# A helical minibinder for a bacterial HTH luxR-type domain-containing protein

The target was a bacterial HTH luxR-type domain-containing protein.

Target sequence: MQYKNKLKHINIKNGILLLAEKFNLTLSEKKVIYYIAAGLSVKSCSNLLDRNIKTISTQKRSAYRKMAITTDVELIHLMLTEFSISIEIT

Starting binder sequence: SKKKRKKIRKASRKNFKKFRKAYKKVLKKKGVSDDILDDVDDIFDDFEDNYDDYFKELLEFAN

This is the structural model for those sequences.
């Protein structure tokens, strides 16, 4: 799927929404990972979503567990490799 | 509040730039082609150049 993925242009928003669908994230989990991908801290998410920090952290951890990742860098990498850009290196 | 949202927007934009830089370093270590790096840059450029609009969408998404 090399040339198809290269020609498909995805933005960060659409990529996060597609990940949420593929990995069956809840609405709350989807909102949190989109905020994280946009650069928001857990504290900032707490303020904007009006949820305590522990709840946000649990939702982030739950989403990351479903996607089998542990870091924010891995979140973006997964998004790009799943839906937009072929980053397969032999 | 309006002041709190503005402060959060500024901080998150700065953190997104750090995030982008860290990820690009990982890609360069993997030896990805310049064409792939350009495609990745286009995706990140779109988000950075339009960050205020994407941030407004985040707020609407949270409703």
């Amino acid at each position: 799927m090399q040339y198809k993925n290269k020609l498909k242009h995805i933005n960060i928003k659409n990529g996060i929404l597609l990940l949420a669908e593929k990995f069956n994230l809840t609405l709350s989990e989807k909102k949190v990972i989109y905020y994280i991908a946009a650069g928001l801290s857990v504290k900032s998410c707490s303020n904007l979503l009006d949820r305590n920090i522990k709840t946000i952290s649990t939702q982030k951890r739950s989403a990351y567990r479903k996607m089998a990742i542990t870091t924010d860098v891995e979140l973006i990498h997964l998004m790009l490799t799943e839906f937009s850009i072929s980053i397969e290196i032999t | 509040s309006k002041k709190k949202r503005k402060k959060i927007r500024k901080a998150s934009r700065k953190n997104f730039k750090k995030f982008r830089k860290a990820y690009k370093k990982v890609l360069k270590k993997k030896g990805v082609s310049d064409d792939i790096l350009d495609d990745v840059d286009d995706i990140f450029d779109d988000f950075e150049d339009n960050y205020d609009d994407y941030f407004k969408e985040l707020l609407e998404f949270a409703n």

Nothing here was measured experimentally; structures and binding effects alike were predicted by computation.

## The surface from target Gly39 to Leu48

Adding L59F to the starting binder was predicted to weaken binding. Phe59, in the second helix, met target Leu48 as leucine had, but binder Phe55 lost its contact there, while binder Ala62 reached target Tyr35. The larger ring may have displaced its neighbour.

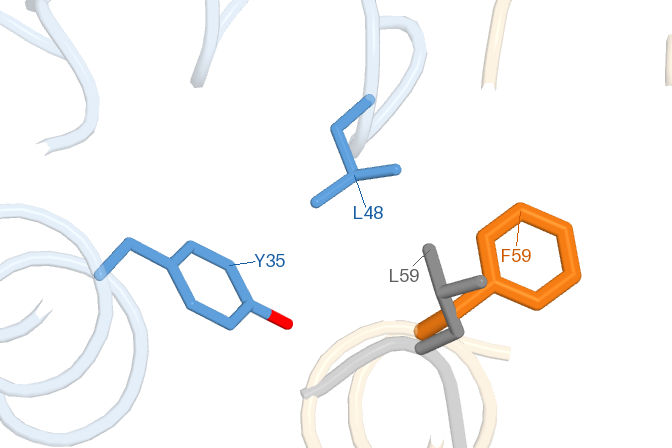
L59F beside target Tyr35 and Leu48, with the old side chain in gray, the new one in orange and target residues in blue. These views use one predicted model apiece and draw its polar contacts as dashes; only those that persist from model to model count as bonds in the text.

With I8Y in place, modelled binding was far weaker. Ile8, in the binder's first helix, had rested against target Leu40, Ser44 and Leu48. Tyrosine kept Leu48 and hydrogen-bonded to target Asn47, which binder Lys4 no longer touched. The new bond apparently could not replace the compact aliphatic fit.

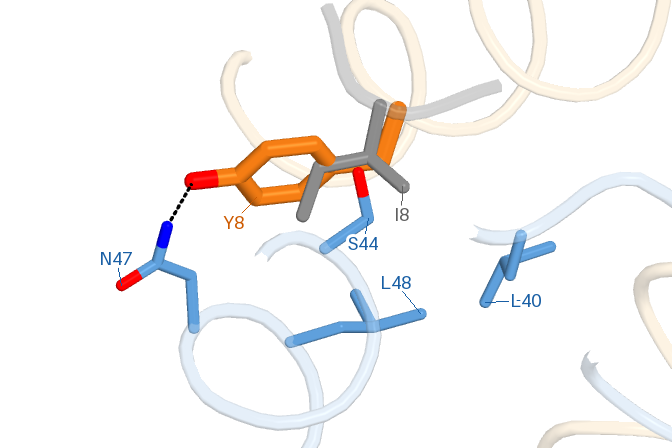
I8Y with target Leu40, Ser44, Asn47 and Leu48.

Were I8A adopted, the target was expected to be held far more weakly. The complex could not be modelled reliably. Together with the tyrosine result, this suggested that position 8 needed enough bulk to fill its site without overfilling it.

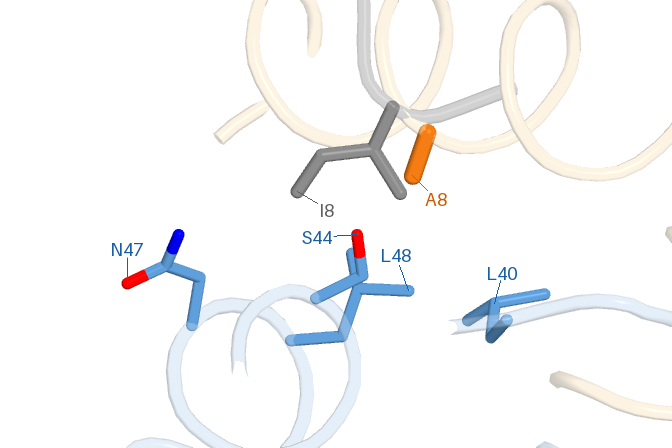
I8A with target Leu40, Ser44, Asn47 and Leu48.

Following N15G, predicted binding fell sharply. Binder Asn15 had hydrogen-bonded to the backbone of target Gly39, which the new glycine only grazed. Binder Tyr51 also lost its bond to the backbone of target Ala38, and new hydrogen bonds elsewhere did not compensate. Glycine may additionally have loosened the first helix.

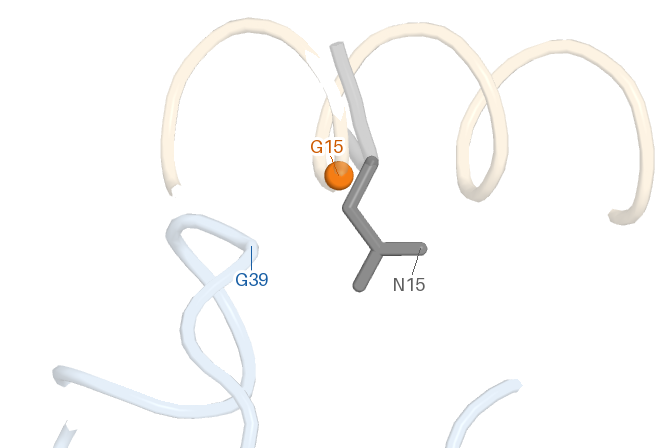
N15G beside target Gly39.

K4N+R5L+S12L+L58F greatly impaired computed binding. In the parent sequence, Lys4 met target Asn47, Arg5 brushed target Leu48, Ser12 lay against target Gly39 and Leu40, and Leu58 engaged target Tyr34 and Tyr35. The candidate gave no dependable structure, so no single mutation could be blamed.

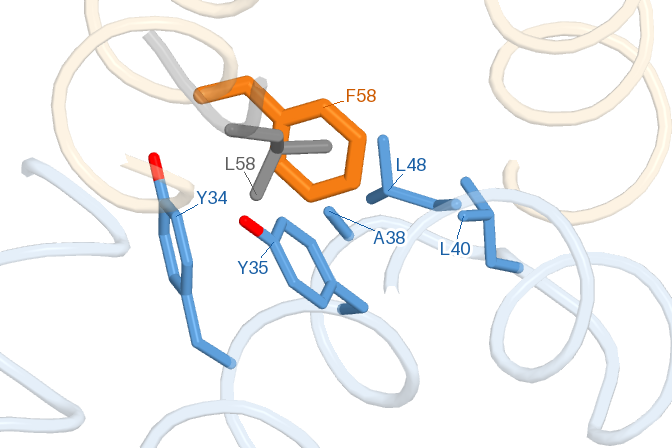
L58F with target Tyr34, Tyr35, Ala38, Leu40 and Leu48.

## The edge near the target's chain ends

Adding D39F was predicted to leave binding about the same, and it was not retained. Aspartate and phenylalanine at this second-helix position both touched target Ile85, so extra nonpolar area seemed to offer little here.

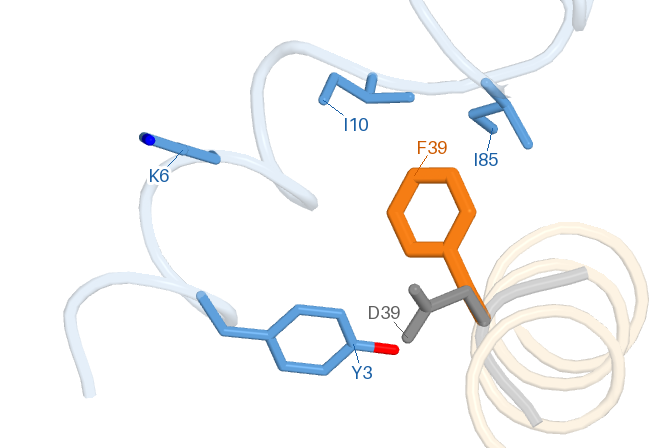
D39F with target Tyr3, Lys6, Ile10 and Ile85.

With K30L in place, the binder was predicted to bind better, and this candidate became the parent sequence. Lys30, at the end of the binder's first helix, had scarcely reached target Ile89. Leucine settled against target Tyr3, as did binder Val32, while binder Ile36 gained target Lys4 and Ile85. A nonpolar side chain plausibly suited this largely hydrophobic edge.

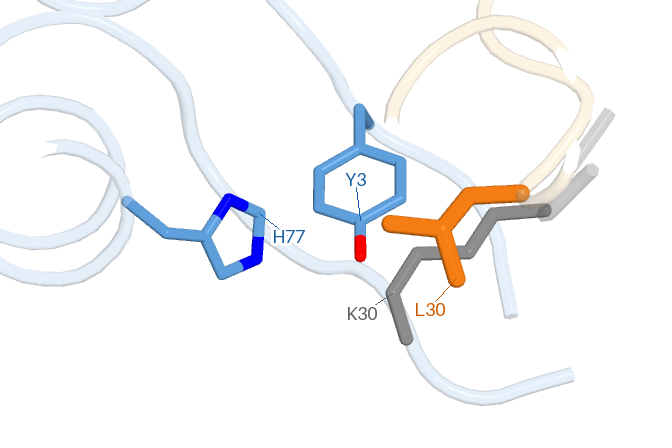
K30L with target Tyr3 and His77.

## Around target Tyr34, Ala38 and Asn47

Were L58T adopted, the modelled hold on the target would be far weaker. Binder Leu58 had contacted target Tyr34 and Tyr35, with a backbone hydrogen bond to the latter. Threonine kept only the Tyr35 contact, without the bond, and distant contacts with target Tyr3 and Lys4 disappeared. It was probably too small and polar for this aromatic surface.

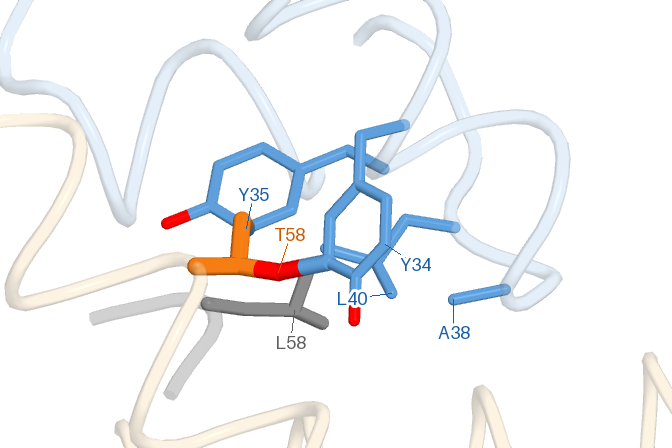
L58T with target Tyr34, Tyr35, Ala38 and Leu40.

Following K4I, the binder was expected to bind less tightly. Its Lys4 had leaned on target Asn47, whereas isoleucine found no lasting partner. Contacts with target Tyr3 also lapsed, although others formed. A short, branched hydrophobe may have been ill suited to this polar rim.

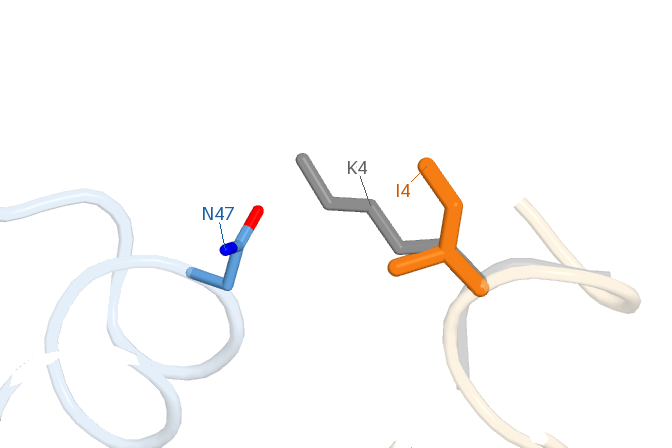
K4I beside target Asn47.

F61M improved predicted binding and joined K30L in the parent sequence. Phe61, near the binder's C-terminus, had touched target Lys30, Lys31 and Tyr34. Methionine kept the latter two and made a backbone hydrogen bond to target Lys31, perhaps because its flexibility let the helix end settle. The contacts with target Tyr3 vanished here too, suggesting that they were dispensable.

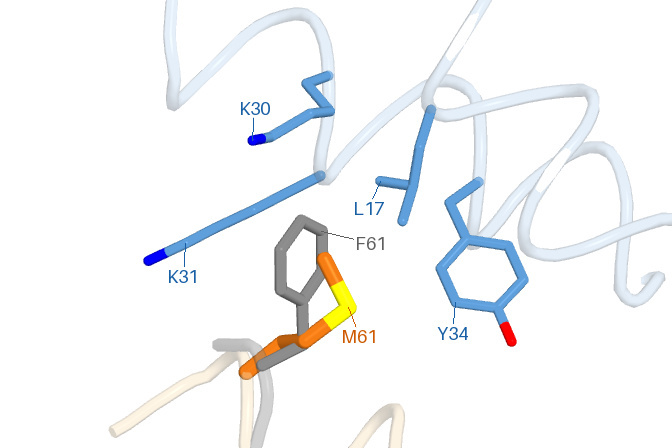
F61M with target Leu17, Lys30, Lys31 and Tyr34.

Adding F47L was predicted to make binding much weaker. From the middle of the binder's second helix, Phe47 had spanned target Ile12, Tyr34 and Ala38, but leucine reached only Ile12. Binder Tyr54 gained hydrogen bonds to the backbone of target Ala37 and Ala38, which apparently could not make up for the broad ring.

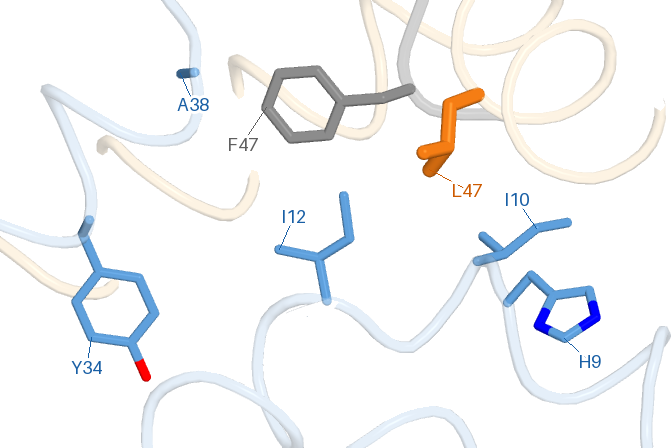
F47L with target Ile12, Tyr34, Ala38 and nearby residues.

## Along both binder helices

With I8R+L30Y+I36V+D46F in place, computed binding was far worse, and no trustworthy arrangement emerged. In the parent sequence, Leu30 and Asp46 had only skimmed the target, while Ile36 touched target Ile85 and Ile87. Putting a charge in the largely nonpolar site of binder Ile8 was a plausible cause, though not an isolated one.

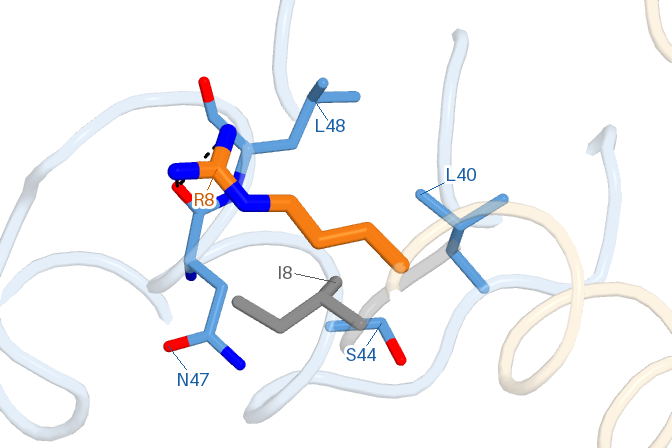
I8R with target Leu40, Ser44, Asn47 and Leu48.

Were Y51S+Y54F+L59K+A62G adopted, the target was expected to be held much more weakly. The mutations removed the binder tyrosines that had hydrogen-bonded to the target's Ala38 backbone and Asn11, put a charge where binder Leu59 had met target Leu48, and replaced the lightly engaged binder Ala62. Without a reliable model, their effects could not be traced.

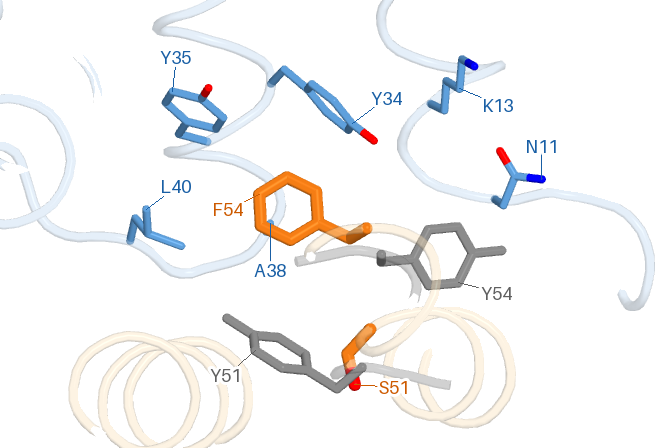
Y54F and Y51S with target Asn11, Lys13, Ala38 and nearby residues.

Following L27Y+V40L+Y51L+E57Q, predicted binding dropped steeply, and the binder's placement was uncertain. Its Leu27 had been peripheral, but its Val40 had contacted target Leu80 and Ile85. Leucine could not reproduce the bond from binder Tyr51 to target Ala38, nor glutamine the salt bridge from binder Glu57 to target Lys13. Any of these changes might have contributed.

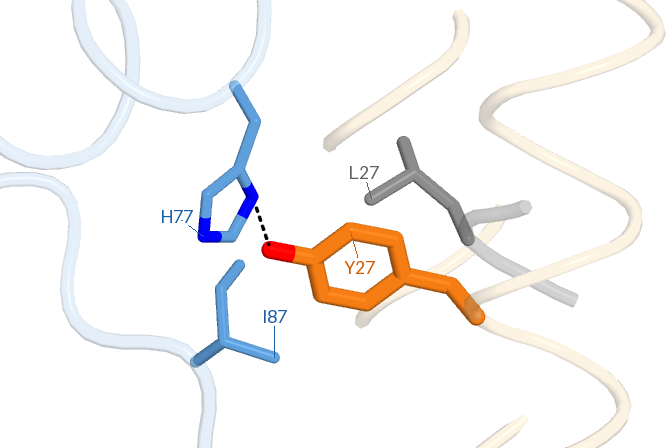
L27Y with target His77 and Ile87.

K4R made little difference to modelled binding and was not carried forward. Arginine only glanced off target Asn47, where lysine had made firmer contact. Set beside K4I, this suggested that a long, positively charged side chain mattered more than that particular contact.

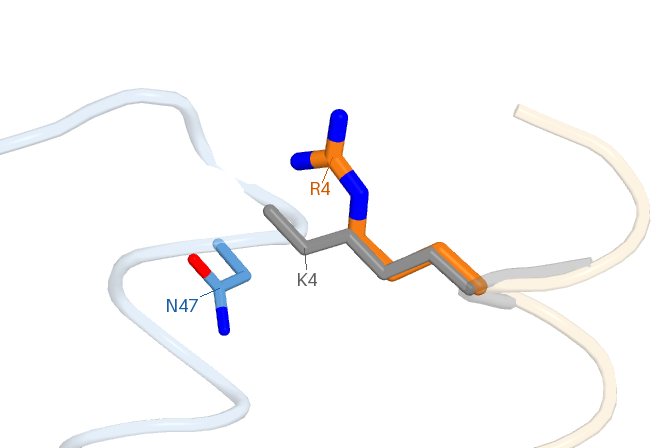
K4R beside target Asn47.

Adding F19L+D39E+E57D+L58I was predicted to tighten binding, and all four mutations entered the parent sequence. Binder Leu19 retained target Asp72, Val73 and Ile76 and added Ala37. Binder Glu39 hydrogen-bonded to target Asn5, giving up the aspartate's salt bridge with target Lys6 and contact with Ile85.

Further along, binder Asp57 preserved the salt bridge with target Lys13 and gained a hydrogen bond to target Tyr34. Binder Ile58 kept leucine's interactions with target Tyr34 and Tyr35 while also reaching Leu40, and binder Ala62 now engaged target Tyr35 and Leu48. These conservative mutations seemed to refine shape while preserving chemistry, but none could be credited alone.

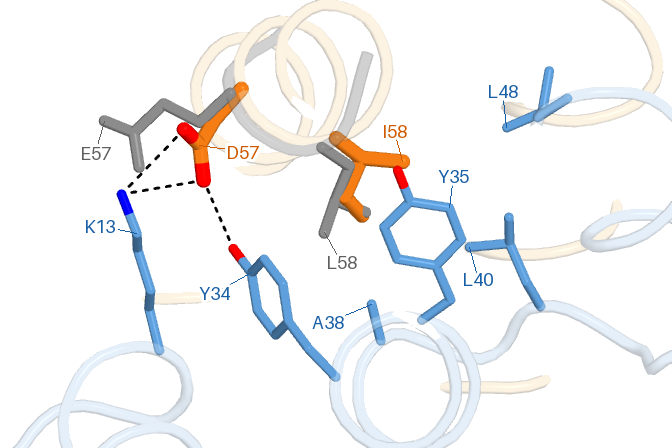
L58I and E57D with target Lys13, Tyr34, Tyr35, Leu40 and nearby residues.

## The surface around target Ala37 and Ala38

With I8F+S12H+F47E+M61L in place, the binder was predicted to bind far worse. No convincing complex was obtained. Bulkier residues at positions 8 and 12 may have crowded target Leu40, and glutamate put a charge where a ring had covered target Ile12, Tyr34 and Ala38. The effect of replacing binder Met61, beside target Lys31, could not be separated from these.

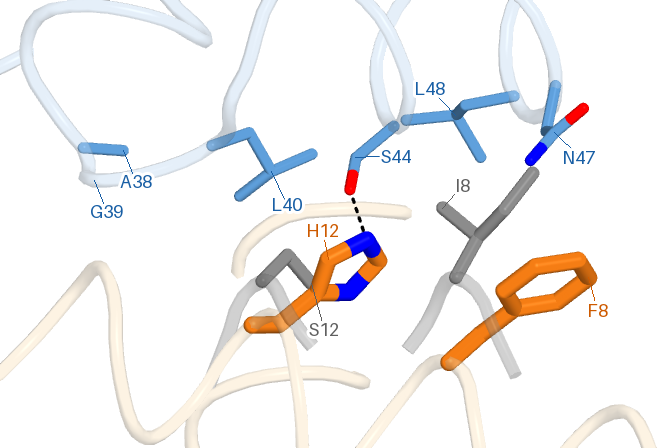
S12H and I8F with target Gly39, Leu40, Ser44, Leu48 and nearby residues.

Were F47M adopted, the computed hold on the target would be weaker. Methionine touched target Asn11 and Ile12 but, like leucine earlier, lost Tyr34 and Ala38. Hydrophobicity alone therefore seemed insufficient at position 47.

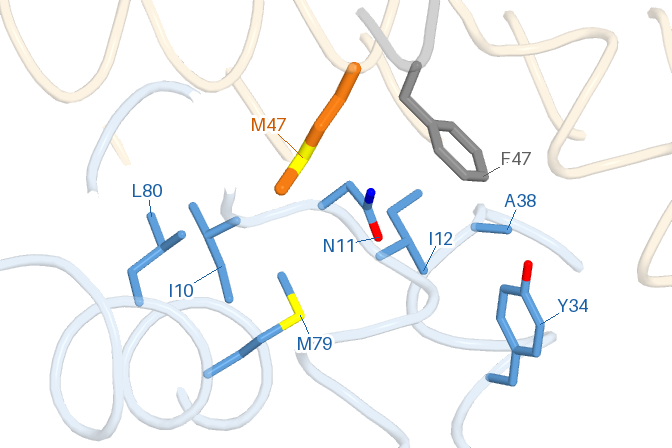
F47M with target Asn11, Ile12, Tyr34, Ala38 and nearby residues.

Following L19F+L27H+I36L+A62I, binding was expected to be far less tight. The restored binder Phe19 kept target Asp72 and Ile76 but lost Ala37 and Val73. Binder His27 and Leu36 found no stable partners, where their predecessors had lain near target Ile85. Binder Ile62 still met target Leu48 but lacked the backbone bond to Tyr35. Since earlier parent sequences had tolerated Phe19, its return was unlikely to explain the whole decline.

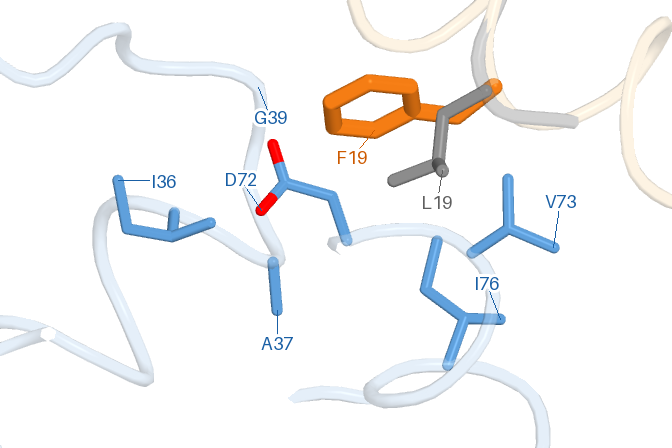
L19F with target Ala37, Asp72, Val73, Ile76 and nearby residues.

## The interface as a whole

The best design carried F19L+K30L+D39E+E57D+L58I+F61M. It was predicted to bind far better than the starting binder, and its interface was modelled with confidence.

Final binder sequence: SKKKRKKIRKASRKNFKKLRKAYKKVLKKLGVSDDILDEVDDIFDDFEDNYDDYFKDILEMAN

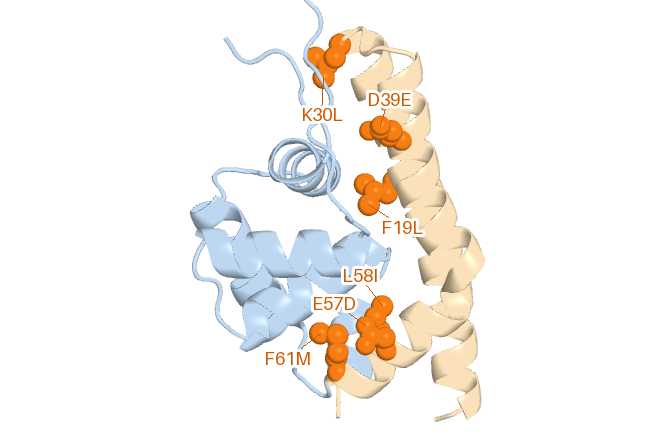
The final complex, with the target in pale blue, the binder in pale orange and side chains that differ from the start as orange spheres.

The predictions favored closely fitted nonpolar side chains on the binder: isoleucine at position 8 against target Leu40, Ser44 and Leu48; phenylalanine at 47 across target Ile12, Tyr34 and Ala38; and leucine or isoleucine at 58 beside target Tyr34 and Tyr35. They also preferred leucine at 30 and 59 and methionine at 61. Binder Leu19, Tyr23, Val40, Ile43 and Phe44 covered the region around target Ile76 and Leu80, although none was tested alone.

Among the binder's polar residues, the favored designs kept Asn15 and Tyr51 bonded to the target backbone, an acid at 57 paired with target Lys13, and a basic residue at 4. The evidence for positions 51 and 57 came only from contacts and combined mutations. The predictions argued against shrinking or enlarging residue 8, removing the ring at 47, or placing isoleucine at 4, glycine at 15, threonine at 58 or phenylalanine at 59.